The target is the phage tail assembly chaperone-like domain-containing protein from Organic Lake phycodnavirus 2.

Target sequence: MNYYAVLKKHYDGKIWGIAEDYSTLDWGDETPKPTDEEMINHWNNMKHEYLEDSMRQQRNRLLQESDYRALPDYPQRDKWIVYRQELRDFPSIWTEGIEFPTSPE

Starting nanobody, numbered sequentially along the chain: QVQLQESGGGLVQAGGSLRLSCAASGRTGSLSSVGWFRQAPGKEREFVATVDLNFGFIVYADFVKGRFTLSRDNAKNMVYLQMNSLKPEDTAVYYCGASTNLGSYSNPEDFDYWGQGTQVTVSS

Every structure and binding effect described here is a computed prediction, and none has been measured.

## Step 1: N54R

The binder with N54R is predicted to be a far weaker hit than the baseline, which is the starting design. N54, in the binder's CDR2 loop, hydrogen-bonds to S54, Q58 and R61 on a target helix and rests against target Q57. With arginine, the model finds no reliable binding arrangement. A short amide can both donate and accept hydrogen bonds, while arginine probably crowds the site and brings positive charge close to target R61.

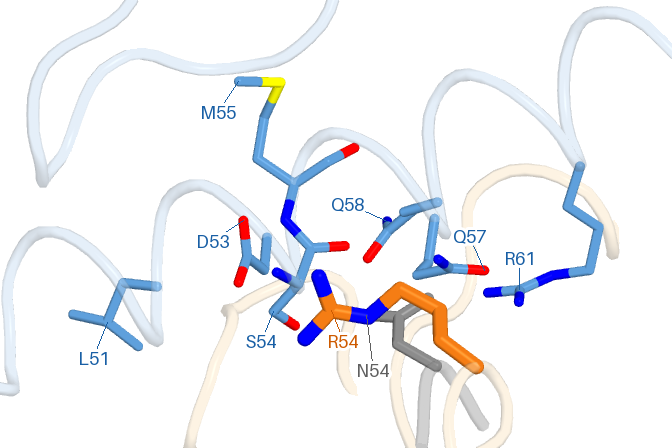
N54R overlaid on the earlier design's pose near target S54, Q58 and R61, with the old side chain gray, the new one orange and target residues blue. The close-ups each come from a single predicted structure, whose polar contacts are dashed; the text goes by what most predictions agree on, which may be fewer bonds.

## Step 2: L53P

As far as predicted binding goes, L53P is highly detrimental. Binder L53, also in CDR2, hydrogen-bonds to target R61 through its backbone, and the proline variant has no convincing placement on the target. Proline's ring restricts the backbone, so it may distort both this contact and the neighboring N54.

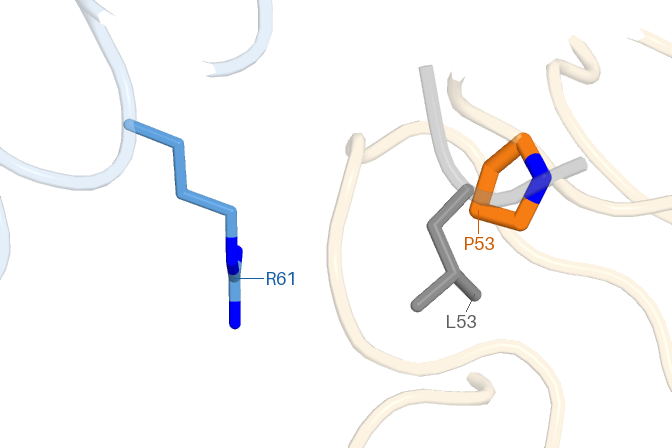
L53P beside target R61.

## Step 3: S32R

Modelled engagement of the target by the S32R variant wanes sharply. Binder S32, in CDR1, only grazes target Q58 and R61, yet with arginine the complex can no longer be modelled with confidence. A likely reading is that a long, positive side chain fits poorly so close to target R61.

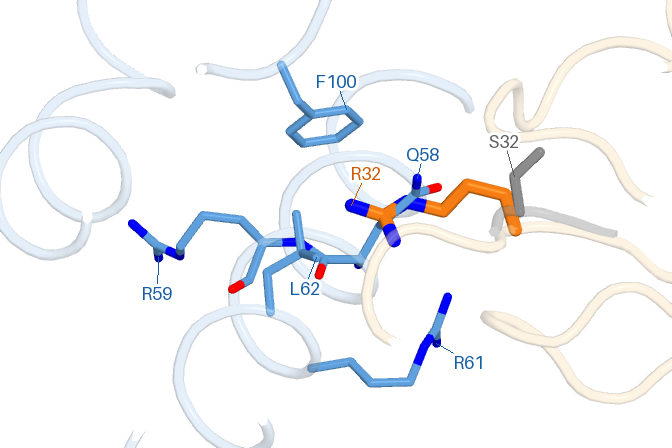
S32R overlaid on the earlier design's pose near target Q58, R59 and R61.

## Step 4: N54V

The binder with N54V is expected to be a much weaker hit than the baseline. Valine is close to asparagine in size, but its side chain cannot hydrogen-bond to target S54, Q58 or R61, and no dependable complex emerges. Taken with N54R, this suggests that the position needs both compactness and the right polar groups.

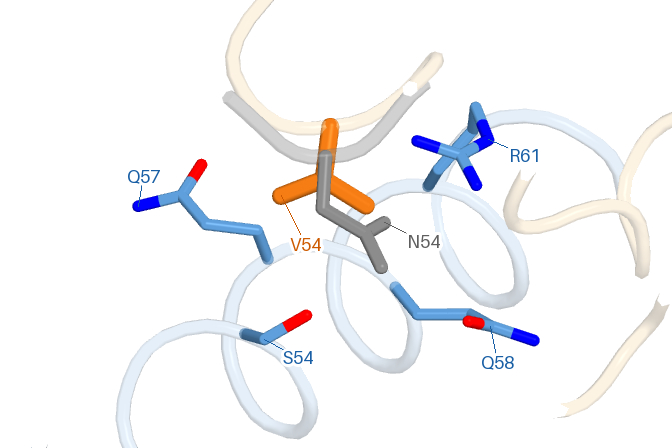
N54V overlaid on the earlier design's pose near target S54, Q58 and R61.

## Step 5: N101R/S106I

For predicted binding, N101R/S106I is highly beneficial. Neither of these CDR3 positions holds a steady target contact beforehand, and R101 still has none. I106, however, lies against E20 in a target loop. The binder's framework residue F47 now meets E20 too, and binder Y105 gains a hydrogen bond to target N2.

Glutamate has a nonpolar stretch below its charged tip, which isoleucine can plausibly cover better than serine. Since the edits arrive together, neither can take the credit alone. Both carry forward into the new baseline.

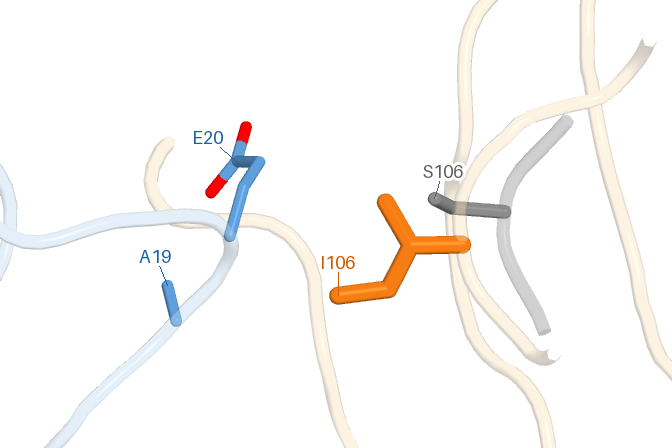
S106I beside target A19 and E20.

## Step 6: F55W

Computed engagement of the target by the F55W variant stays about the same. Binder F55, in CDR2, lies against Y50, D53 and S54 on the target helix. Tryptophan keeps the packing with Y50 and D53 and adds hydrogen bonds to target Y50 and S54.

Meanwhile, binder N54 loses a hydrogen bond to target S54, and binder R27 loses one to the backbone of target E105. The gains and losses may simply cancel, and the baseline keeps F55.

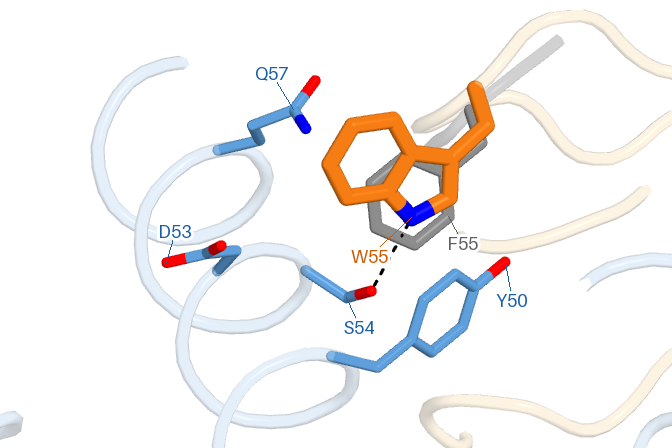
F55W beside target Y50, D53, S54 and Q57.

## Step 7: G29M/G103I

The binder with G29M/G103I is a far weaker predicted hit than the baseline. G29, in CDR1, lightly touches target Q58, R61, L62 and E65, while G103, in CDR3, brushes target N2 and L51. Both replacements add packing: M29 against target E65, and I103 against target W43, Y50 and L51. Binder Y105, though, loses its hydrogen bond and packing with target N2.

Glycine allows close approaches and unusual backbone shapes, so the extra bulk may disturb either loop. The pair does not reveal which edit costs more.

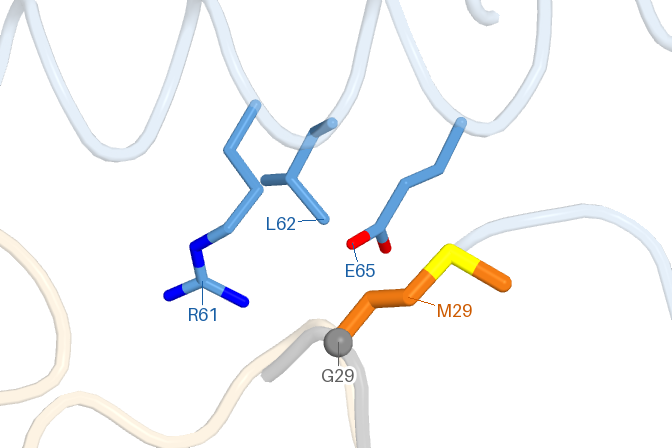
G29M beside target R61, L62 and E65.

## Step 8: R27V/N54D

Where modelled binding is concerned, R27V/N54D is very damaging. In the baseline, CDR1 residue R27 hydrogen-bonds to S103 and the backbone of E105 at the target's C-terminal end. The variant yields no trustworthy complex.

Valine lacks arginine's reach and polar tip. Aspartate keeps asparagine's shape but gives up its ability to donate hydrogen bonds, which may matter beside target S54 and Q58. Either edit could be responsible.

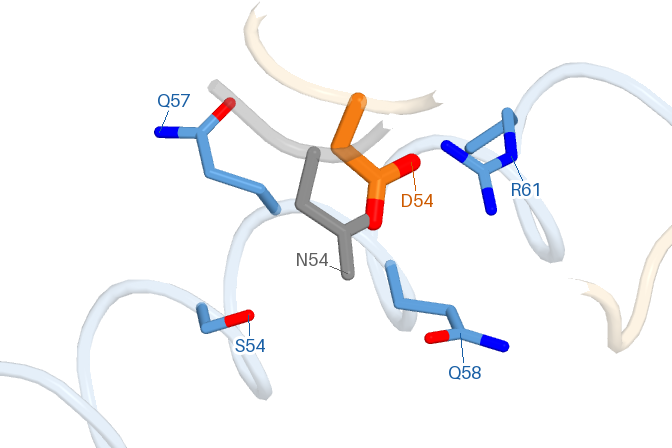
N54D overlaid on the earlier design's pose near target S54, Q58 and R61.

## Step 9: F57W/L102Q

Predicted engagement of the target by the F57W/L102Q variant falls steeply. Binder F57, in CDR2, rests on target Y4, and binder L102, in CDR3, nestles against target S54, M55 and W94. With both changed, the model cannot place the binder reliably. Glutamine seems a poor partner for the nonpolar methionine and tryptophan, though the larger ring at binder position 57 could also be at fault.

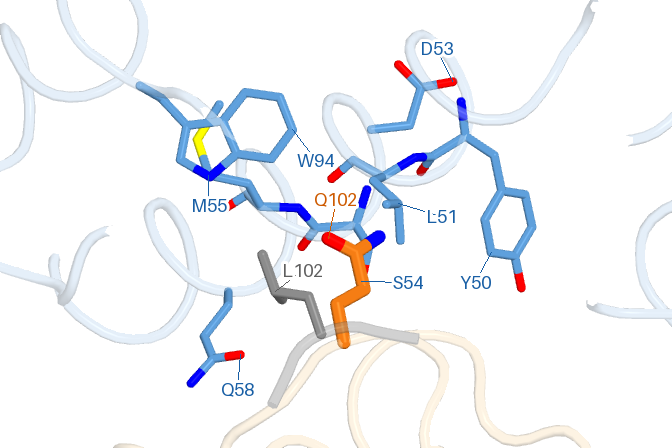
L102Q overlaid on the earlier design's pose near target S54, M55 and W94.

## Step 10: N54P/L102F

The binder with N54P/L102F is computed to be a much weaker hit than the baseline, and its position on the target is unresolved. Proline cannot supply N54's side-chain hydrogen bonds to the target helix. Phenylalanine keeps position 102 nonpolar but presents a larger, flat ring to target M55 and W94. Replacing N54 has already been costly on its own, so this step says little about L102F.

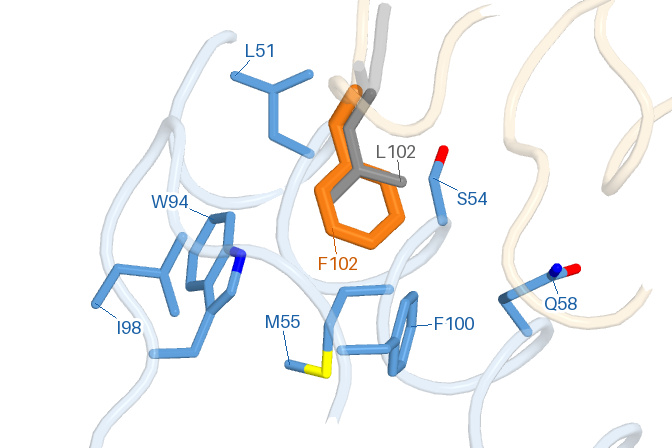
L102F beside target S54, M55 and W94.

## Step 11: L102H

In terms of expected binding, L102H is strongly detrimental. Here position 102 changes alone, and that is enough to leave no credible complex. Leucine's branched hydrocarbon probably fits against target M55 and W94 in a way that histidine's flat, polar ring cannot.

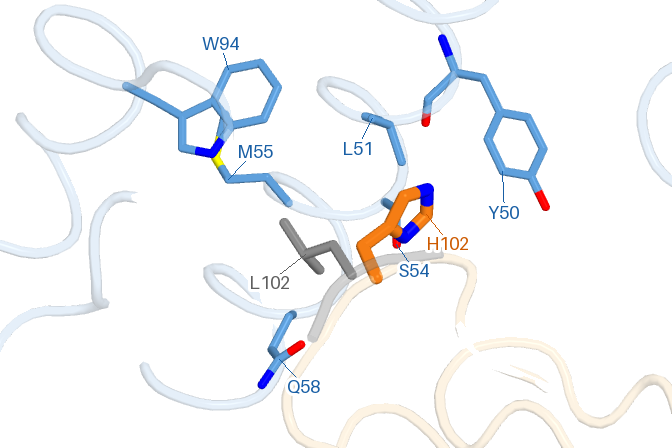
L102H overlaid on the earlier design's pose near target S54, M55 and W94.

## Step 12: F55R/L102D

Engagement of the target by the F55R/L102D variant is predicted to fade drastically. Two nonpolar binder residues become charged, and the model settles on no clear arrangement. Arginine might in principle pair with target D53, but it gives up the aromatic ring that lies against target Y50. Aspartate would put a charge beside target M55 and W94, which is likely costly, although the two effects cannot be separated.

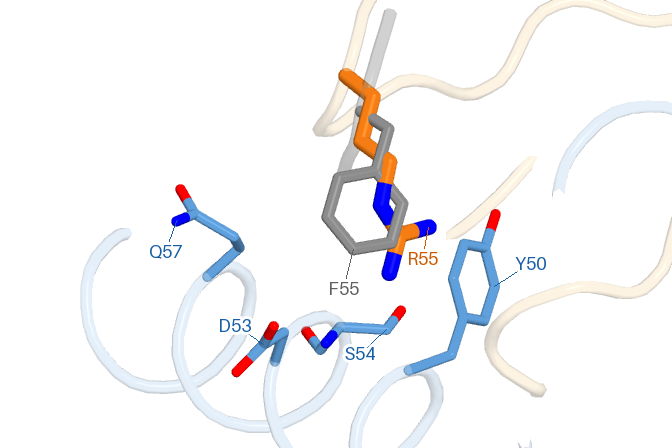
F55R overlaid on the earlier design's pose near target Y50, D53 and S54.

## Step 13: V59L

The binder with V59L is predicted to be a stronger hit than the baseline. V59, in CDR2, touches target A19, whereas the longer leucine reaches target Y4, the residue that binder F57 also contacts. Better nonpolar coverage of that ring may explain the gain.

Binder Y105 loses its contacts with target N2, so these appear dispensable and are unlikely to explain step 7 by themselves. V59L joins N101R/S106I in the baseline.

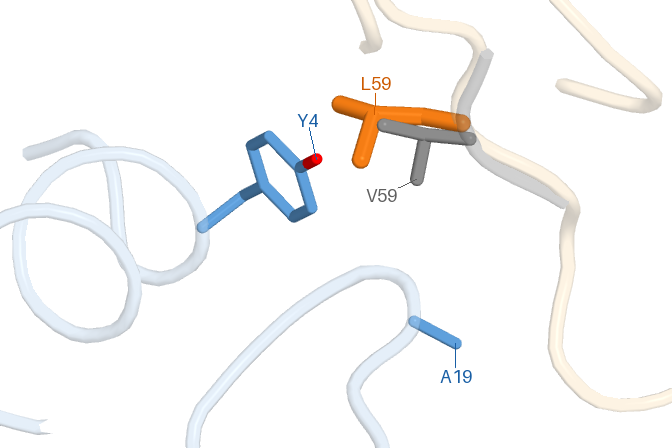
V59L beside target Y4 and A19.

## Step 14: G29E

As far as computed binding goes, G29E is very harmful. In the current baseline, binder G29 makes backbone hydrogen bonds to target Q58 and R61. Glutamate loses them and leans on target L62 instead. Together with the G29M pair, this suggests that a bulky side chain here hinders the loop's fit against the helix. The nearby negative charge of target E65 may add to glutamate's cost.

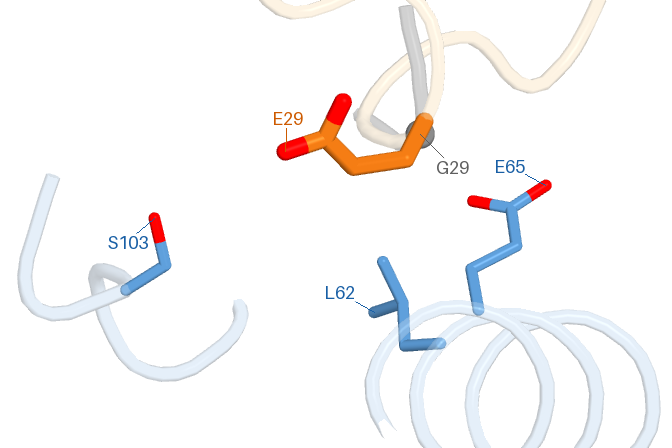
G29E beside target L62, E65 and S103.

## Step 15: L102Y/I106V

Modelled engagement of the target by the L102Y/I106V variant drops heavily, leaving no well-defined complex. Tyrosine brings a large ring and a hydroxyl to the spot that leucine fills beside target M55 and W94. Valine shortens the side chain that covers target E20. The result matches the other replacements of L102, but I106V may contribute too.

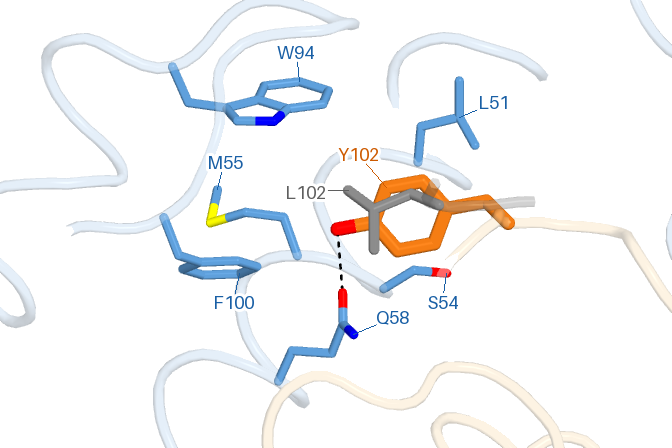
L102Y beside target S54, M55 and W94.

## Step 16: R27D/L59V

The binder with R27D/L59V is expected to be a far weaker hit than the baseline. R27 hydrogen-bonds to the backbone of target S103 and E105 and lies along E105. The short aspartate only skims S103, and its charge probably suits this acidic end of the target poorly. Binder V59 gives up target Y4 and touches E20.

A new hydrogen bond from binder S32 to target Q58 does not make up the difference. Undoing V59L should cost something, but the size of the drop suggests that R27D hurts as well.

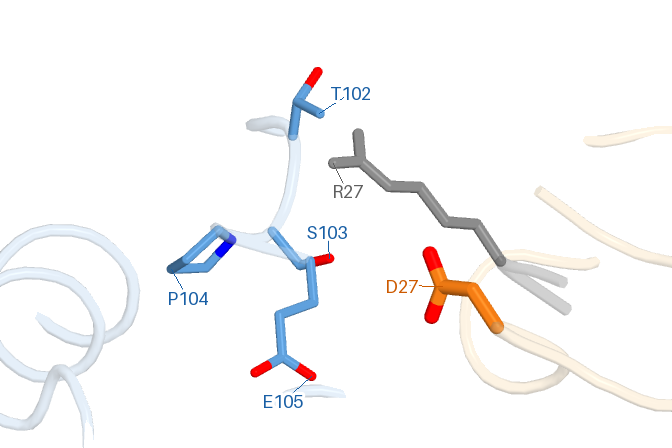
R27D beside target S103, P104 and E105.

## What the predictions favor

The best design carries V59L/N101R/S106I. It is predicted to bind far better than the starting nanobody, and its interface is modelled with confidence.

Final sequence: QVQLQESGGGLVQAGGSLRLSCAASGRTGSLSSVGWFRQAPGKEREFVATVDLNFGFILYADFVKGRFTLSRDNAKNMVYLQMNSLKPEDTAVYYCGASTRLGSYINPEDFDYWGQGTQVTVSS

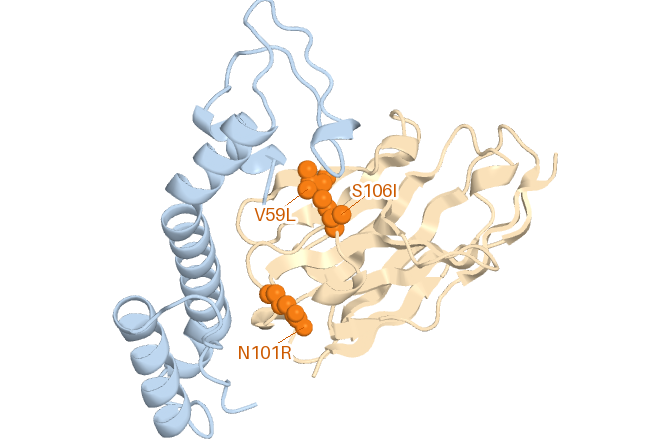
The final complex, with the target pale blue, the binder pale orange and the side chains that differ from the start as orange spheres.

Along the target helix bearing S54, Q58 and R61, the predictions favor close hydrogen bonding. That means asparagine at binder position 54, glycine at 29, a small residue at 32, and backbone contacts from binder G29, S30, L31 and L53. Nearby, they favor leucine at binder position 102 against target M55 and W94, and an aromatic at 55 against target Y50, where phenylalanine and tryptophan do about equally well. Arginine at binder position 27 appears to suit the target's C-terminal end.

The predicted gains come around target Y4 and E20, where nonpolar side chains seem welcome. Binder F57 and L59 cover Y4, and binder F47 and I106 cover E20, which also hydrogen-bonds to the backbone of binder D62. Binder R101 was only tried alongside I106, so its role remains open.

The models argue against replacing binder N54 or L102, putting proline at 53, adding bulk at 29 or 32, and probably placing an acid at 27. Extra contacts appear to help only when the existing fit survives.